Researcher: An isoleucine in a strand near the N-terminus marks our site on CheW, a chemotaxis protein from Pseudomonadota.

The target sequence is: MSKGHDMTIDLGRYLQLYFEENEAYLRILDQQLDAQTNLQPANEGMRVAIRAAHSIKGSSGAFGFDEVVKLAQMLELVLRQVERQGTWMGADQLALCREAVVVLRQLLVLRRQGGTADTAEVEILSGHLAECLAEAPVTGV

The starting 64-residue minibinder is: NFDEVIRVEDGDTEYELEGGYFYENGELVATLKLTESEYEMIKKLNDKQKAKFFKMLKKIAEAQ

Here is the predicted structure of the unmutated complex.
Amino acid sequence: MSKGHDMTIDLGRYLQLYFEENEAYLRILDQQLDAQTNLQPANEGMRVAIRAAHSIKGSSGAFGFDEVVKLAQMLELVLRQVERQGTWMGADQLALCREAVVVLRQLLVLRRQGGTADTAEVEILSGHLAECLAEAPVTGV
Amino acid sequence: NFDEVIRVEDGDTEYELEGGYFYENGELVATLKLTESEYEMIKKLNDKQKAKFFKMLKKIAEAQ
């Protein structure tokens, strides 16, 4: 075992750390989304969730996991919108955010195994999240 | 077999990966132990991603 005489970086070890830390961020997202209700406004948990999504986005870019970056970015944008509005998450928003966490976890599992993700699912979910960011149509709802 | 040089500039700093040797502005920072698939992953990064990746490696090397 090297005593640190050589400055050797084992990339596989840092990829392992990446996966472990981002699974922890996904658990944080689960916890904070589970705490959201229609009966309470956004709170400190939303800020924690936003930071978790932001961290997943930022760390994934260094490894080129573009599908993870894209979905984490859309999730972050929705969470920031909720925080800025200071309101409750709507049921549809909450469901989509929960689905985003599920898909992010699946994407990380695939990347950890050396595989590539089916981008169609990410594109569909990202589109639904983008609809959450847009104003709902008026009238006839 | 990892013979292609991977290079990126980030402001005044140039990062380079050549045959597992990681350089900052021509000075050796560290060697990387990596697989062929990991090398291909780095090679496919765009310039922004490469800069992020190499800055992460620099921080790792500084932490010893």

How do they meet?

Modeller: Every structure and outcome here is computed, and none is measured experimentally. I label the target's residues with "CheW"; the rest, and all mutations, belong to the binder.

The binder's fourth strand pairs with the target's strand through backbone hydrogen bonds, from Thr31 to CheW Met7 and Ile9, and from Lys33 to CheW Ile9 and Leu11. Ala30, Leu32, Leu57 and Ile60 gather around CheW Ile9, while Leu34, Glu38 and Phe53 meet CheW Leu11. Met41 and Met56 touch CheW Phe63. This design is the incumbent until a mutant outranks it.

Researcher: Does F53L+L57Q+A61D make this binder stickier?

Modeller: No, it is predicted to be far less sticky. In the incumbent's second helix, Phe53 rests on CheW Leu11, Leu57 rests on CheW Ile9, and Ala61 grazes CheW Met7 and Ile9. The mutant has no reliable pose. Losing a ring and putting polar groups beside hydrophobic ones probably spoils the packing.

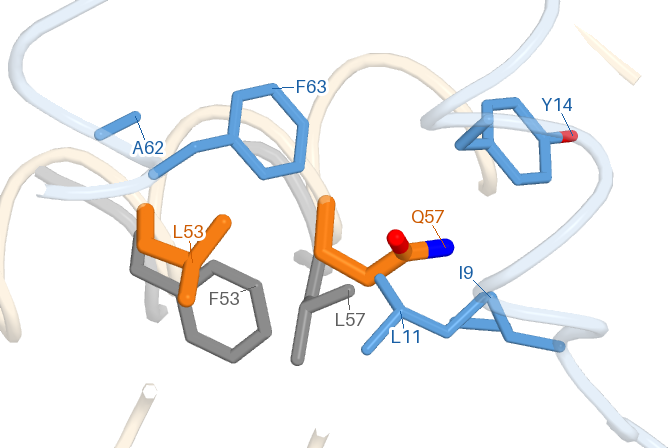
F53L+L57Q overlaid on the incumbent's pose near CheW Ile9, Leu11 and Phe63, with old side chains gray, new ones orange and target residues blue. Here and below, any dashes link polar atoms that lie close in one sampled model; the text goes by what most predictions agree on, which may be fewer bonds.

Researcher: Does T13S+K33R+T35N+L57A weaken binding?

Modeller: Yes, predicted binding falls sharply, with no trustworthy pose. Thr13 and Thr35 have no steady contacts to lose, and arginine keeps the charge Lys33 uses in its salt bridge to CheW Asp10. I suspect Ala57 is too short to cover CheW Ile9, though nothing isolates it.

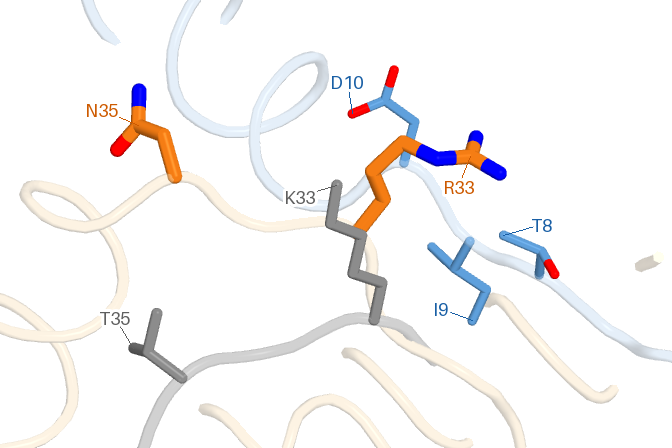
K33R+T35N, shown with CheW Thr8, Ile9 and Asp10.

Researcher: Is T31N+L32P+M56R expected to increase affinity?

Modeller: No, a large decrease is expected, and the binder's placement becomes uncertain. Thr31 and Leu32 belong to the paired strand, which proline could distort because its ring restricts the backbone and removes an amide hydrogen. Arg56 also puts a charge where methionine lies against CheW Phe63.

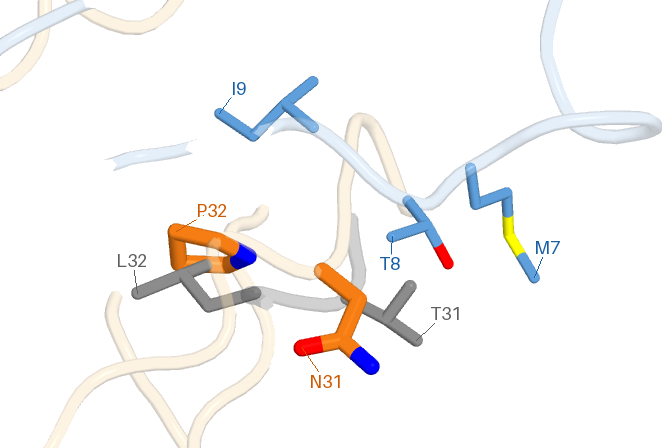
T31N+L32P beside CheW Met7, Thr8 and Ile9.

Researcher: Is the L32I+F53W+I60A+A61M mutant worth pursuing?

Modeller: No, it is predicted to bind far worse and has no dependable pose. All four replacements are hydrophobic, so shape may be the problem. Tryptophan could crowd the space Phe53 fills beside CheW Leu11, while alanine lacks the reach of Ile60 toward CheW Ile9 and Tyr14.

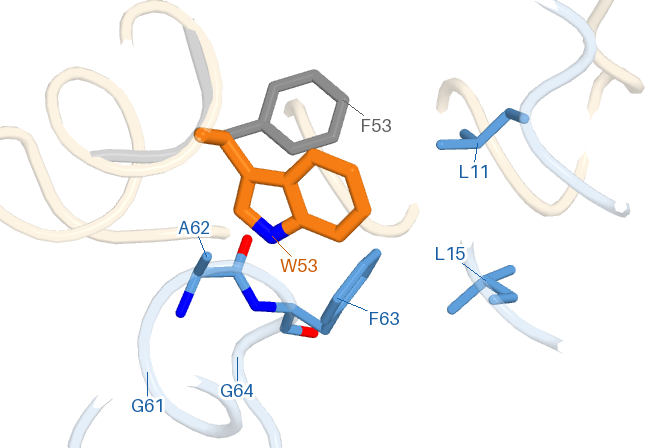
F53W overlaid on the incumbent's pose, with CheW Leu11, Leu15 and Phe63.

Researcher: Does I42L+K52R+M56H make the binder stickier?

Modeller: No, it is modelled as less sticky. His56 leaves CheW Phe63 to contact CheW Ala62 and Tyr14, hydrogen bonding to the latter, and Met41 loses CheW Phe63 too. Arg52 only brushes CheW Ala62, where lysine packs, and position 42 stays marginal. Gln49 gains contact with CheW Gly64, but apparently that cannot pay for uncovering the phenylalanine.

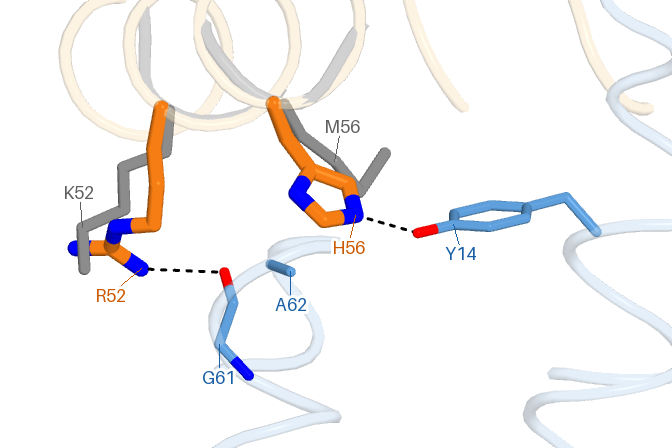
K52R+M56H near CheW Tyr14, Gly61 and Ala62, with the incumbent overlaid on the new pose.

Researcher: Does L34I+E38V+I60E weaken binding?

Modeller: Yes, the predicted loss is large. Ile34 still meets CheW Leu11, and Val38 keeps CheW Leu11 and Leu15. Glu60 retains the isoleucine's partners and adds a hydrogen bond to CheW Tyr14, but taking a carboxylate out of water beside CheW Ile9 is probably costly. Met41 also loses CheW Phe63, and Lys52 loses CheW Ala62.

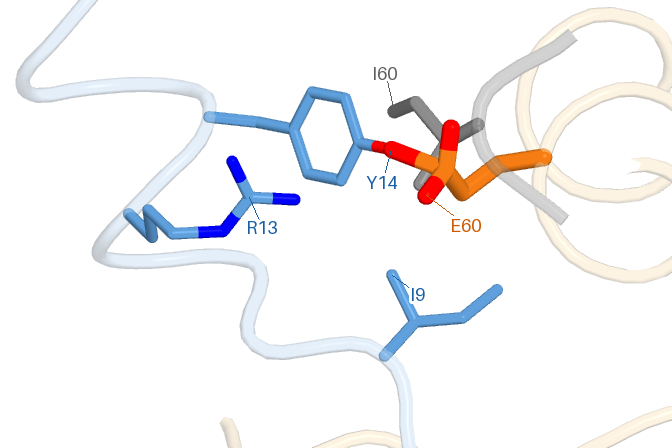
I60E with CheW Ile9, Arg13 and Tyr14.

Researcher: Should we expect higher affinity from L32F+E38L+M41I+I60Y?

Modeller: No, much lower affinity is expected. Phe32 and Tyr60 add contacts with CheW Leu11, Leu38 keeps the glutamate's partners, and Ile41 trades CheW Phe63 for CheW Leu15 and Phe65. The binder shifts, however, losing Thr31's backbone bond to CheW Met7, Ala30's contact with CheW Ile9 and Lys33's salt bridge. The added bulk may pry at the paired strands.

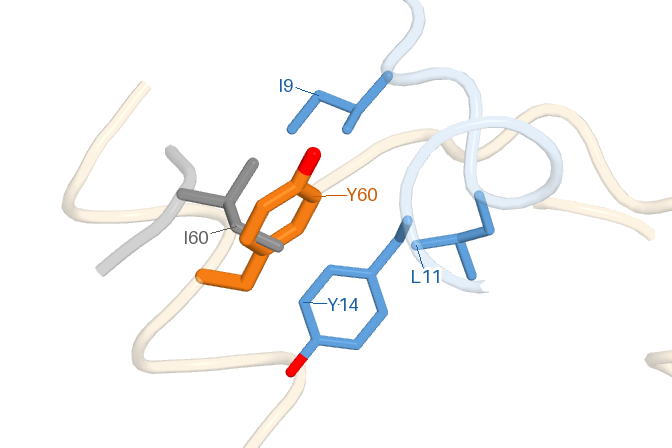
I60Y with CheW Ile9, Leu11 and Tyr14.

Researcher: Is K33R+F53N+L57N worth pursuing for binding?

Modeller: No, computed binding is far worse, and no clear pose emerges. Arg33 preserves the charge facing CheW Asp10, but small, polar asparagines are probably poor substitutes for the hydrocarbon side chains covering CheW Leu11 and Ile9.

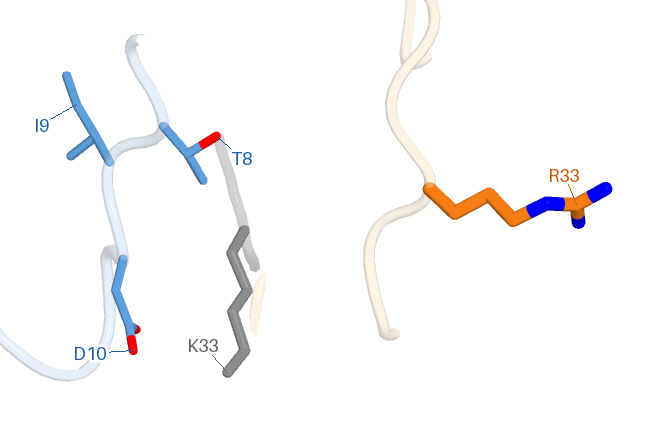
K33R overlaid on the incumbent's pose beside CheW Thr8, Ile9 and Asp10.

Researcher: Is the binder stickier with L45I+F53L+A61D?

Modeller: No, it is predicted to be much less sticky and cannot be placed reliably. Leu45, in the loop between the helices, only skims CheW Ala62, Phe63 and Gly64. Its replacement could matter, as could losing the ring against CheW Leu11 or adding a charge near CheW Ile9.

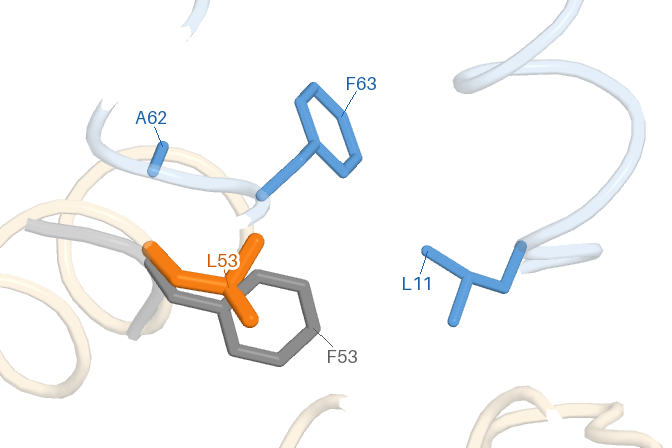
F53L overlaid on the incumbent's pose, with CheW Leu11, Ala62 and Phe63.

Researcher: Does A30L+F53H+L57K weaken binding?

Modeller: Yes, severely in the prediction, which leaves the pose unresolved. Ala30 fits against CheW Met7 and Ile9, where leucine may lack room. His53 keeps a ring but is more polar, and Lys57 brings a charge, so neither seems suited to CheW Leu11 and Ile9.

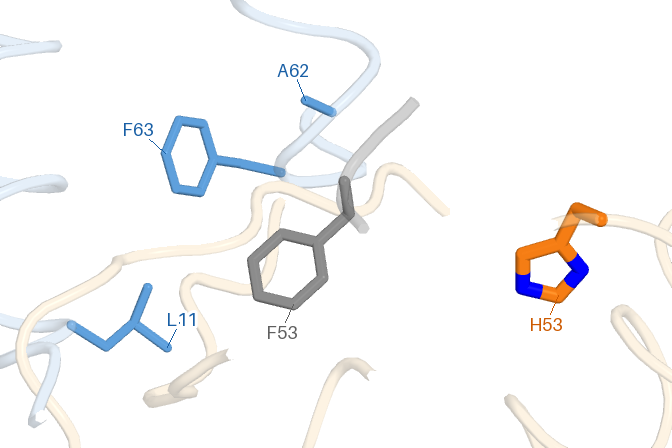
F53H overlaid on the incumbent's pose near CheW Leu11, Ala62 and Phe63.

Researcher: Is Y23R+L45M+K50L expected to increase affinity?

Modeller: Yes, an increase is expected, and this mutant becomes the incumbent. Met45 settles against CheW Phe63, which leucine hardly reaches, plausibly because its chain is longer and more flexible. Glu38 and Gln49 gain hydrogen bonds to the backbone of CheW Gly12 and Gly64, respectively, although Met41 loses CheW Phe63 and Lys52 loses CheW Ala62. Positions 23 and 50 make no steady target contact before or after, but could contribute indirectly.

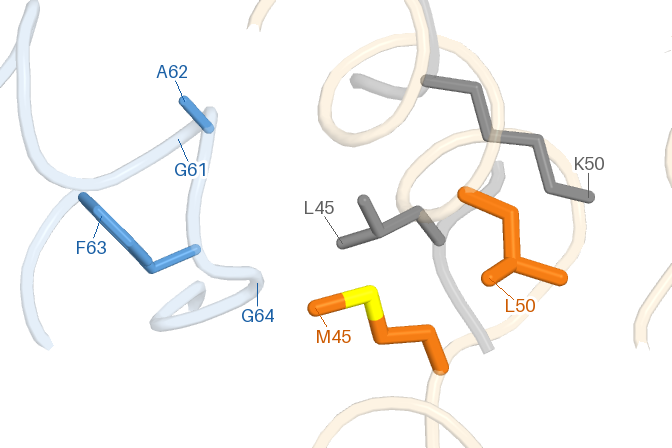
L45M+K50L, shown with CheW Ala62, Phe63 and Gly64.

Researcher: On that background, is S37Y+L57I+Q64W worth pursuing?

Modeller: No, it is modelled to bind far worse, without a credible pose. Ser37 only grazes CheW Gly114, and Gln64 skims the target's N-terminal stretch, so large rings there might clash. Isoleucine's branching could also fit CheW Ile9 less well than Leu57 does. The contacts don't settle the cause.

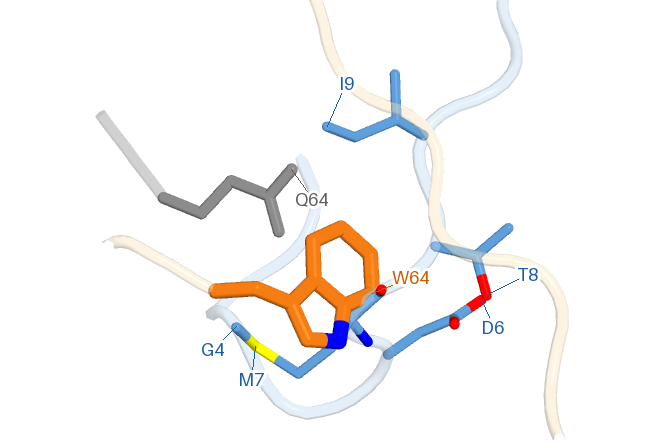
Q64W overlaid on the incumbent's pose near CheW Asp6, Met7, Thr8 and Ile9.

Researcher: Does L34H+Y39H+Q49N make the incumbent stickier?

Modeller: No, the prediction is far less sticky, with no settled pose. In the incumbent, Gln49 hydrogen bonds to CheW Gly64 and Asp66, Leu34 lightly touches CheW Leu11, and Tyr39 has no lasting target contact. The shorter amide might lose a bond, or the histidines might disturb the binder's own packing.

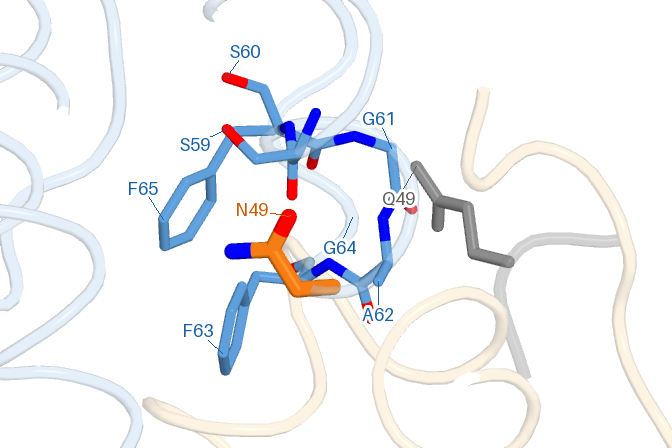
Q49N overlaid on the incumbent's pose beside CheW Ser59 through Phe65.

Researcher: Does T31R+M45R+L57A+I60A weaken binding?

Modeller: Yes, computed binding drops steeply and the pose is uncertain. The two alanines remove much of the cover over CheW Ile9, and Arg45 puts a charge by CheW Phe63, both plausible costs. Thr31 bonds through its backbone, so the effect of arginine there is harder to read.

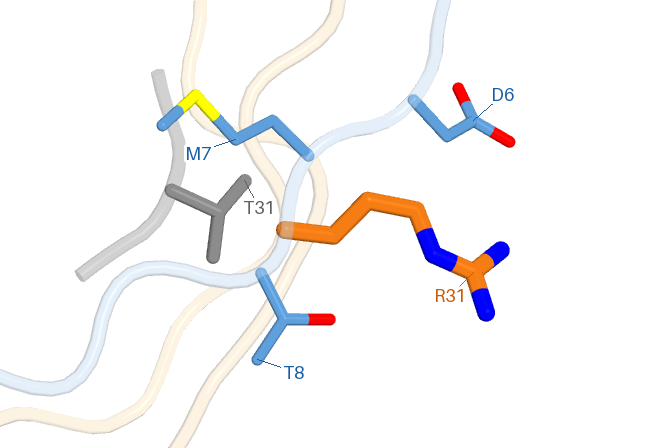
T31R beside CheW Asp6, Met7 and Thr8.

Researcher: Is affinity expected to rise with K44L+M45F+L57K+I60M?

Modeller: No, a large fall is expected, with no reliable placement. Lys44 scarcely reaches CheW Thr116, so I suspect the other changes more. Lys57 brings charge toward CheW Ile9, Met60 reshapes the same cluster, and a rigid Phe45 may not fit CheW Phe63 as methionine does.

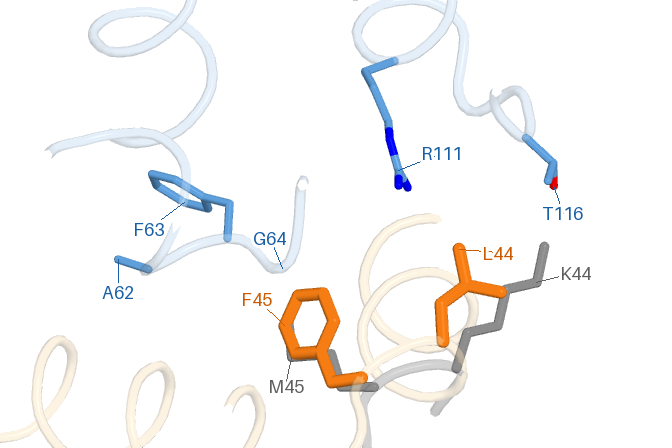
K44L+M45F overlaid on the incumbent's pose, with CheW Phe63, Arg111 and Thr116.

Researcher: Is the E18Q+V29I+Q49N+A51V mutant worth pursuing?

Modeller: Yes, it is predicted to bind better and becomes the incumbent. Asn49 keeps the hydrogen bond to CheW Asp66 and still lies against CheW Gly64, though without the backbone bond. Met45 gains CheW Gly64, and Lys52 gains CheW Gly61 and Ala62, so perhaps the shorter amide lets its neighbours approach. Position 29 still only brushes CheW Met7, and positions 18 and 51 remain without steady contacts. No single mutation can take the credit, but Q49N is tolerated here, which points suspicion at the histidines in L34H+Y39H+Q49N.

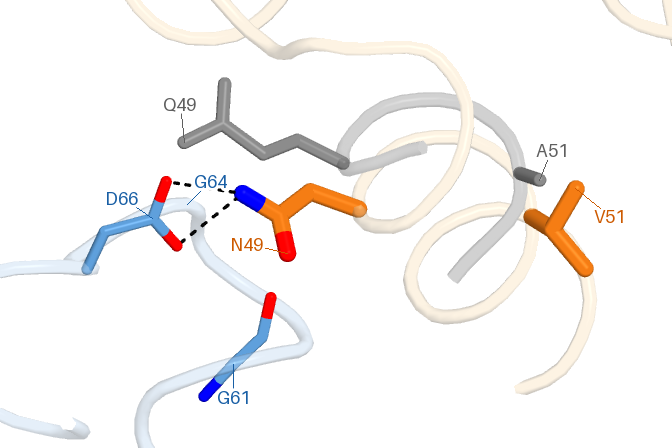
Q49N+A51V, shown with CheW Gly61, Gly64 and Asp66.

Researcher: Does K33Y+M45K+N49D make this binder stickier?

Modeller: No, it is predicted to be far less sticky and lacks a convincing pose. Tyr33 cannot form the salt bridge to CheW Asp10, Lys45 puts a charge where methionine meets CheW Phe63, and Asp49 may repel CheW Asp66, the asparagine's partner. Any of these could contribute.

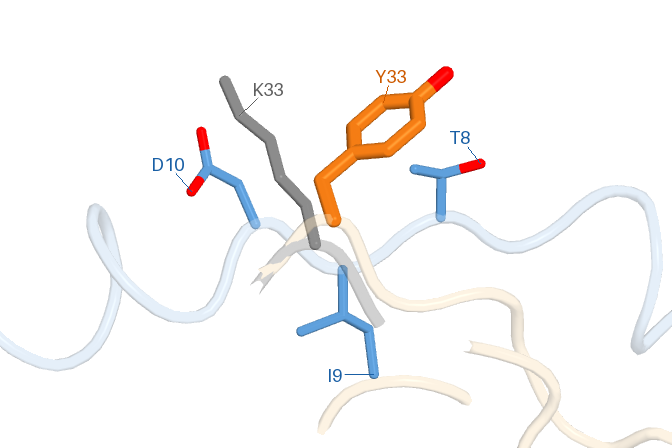
K33Y beside CheW Thr8, Ile9 and Asp10.

Researcher: Which design comes out best overall?

Modeller: The one carrying Y23R+L45M+K50L and E18Q+V29I+Q49N+A51V. Its predicted binding is far better than the starting design's, and its interface is modelled with confidence.

Its sequence is: NFDEVIRVEDGDTEYELQGGYFRENGELIATLKLTESEYEMIKKMNDKNLVKFFKMLKKIAEAQ

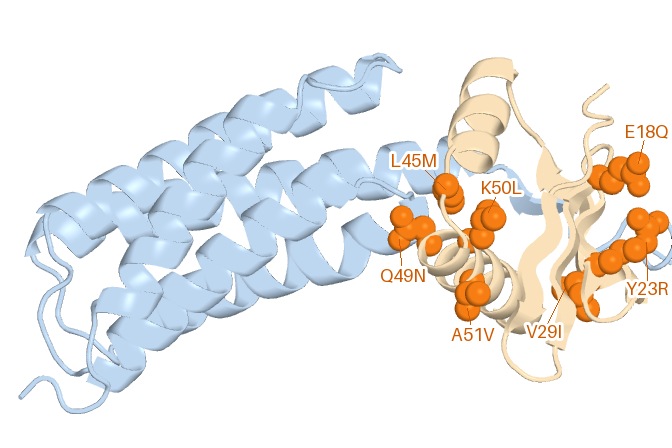
The whole final complex, with CheW pale blue, the binder pale orange and side chains that differ from the start as orange spheres.

Researcher: What does this target want from a binder?

Modeller: The predictions favor a strand paired with the target's through the backbones of Thr31 and Lys33, with a small Ala30 and a positive side chain facing CheW Asp10. They favor closely fitting hydrophobic groups alongside it: Leu57 and Ile60 on CheW Ile9, and Leu34 and Phe53 on CheW Leu11. Flexible methionines suit the neighbouring patch, with Met45 and Met56 on CheW Phe63 and Met41 on CheW Leu15 and Phe65. Around these, Glu38 bonds to the backbone of CheW Gly12, Lys52 lies along CheW Gly61 and Ala62, and a neutral amide at position 49 bonds to CheW Asp66.

Because the mutations come in groups, each preference is an inference. Still, the predictions argue against proline in the paired strand, an acid facing CheW Asp66, bulk that displaces the binder, and polar or undersized residues in the hydrophobic cluster. Every mutant altering Phe53, Leu57 or Ile60 fares far worse, even with hydrophobic replacements, so they favor keeping those three as they are.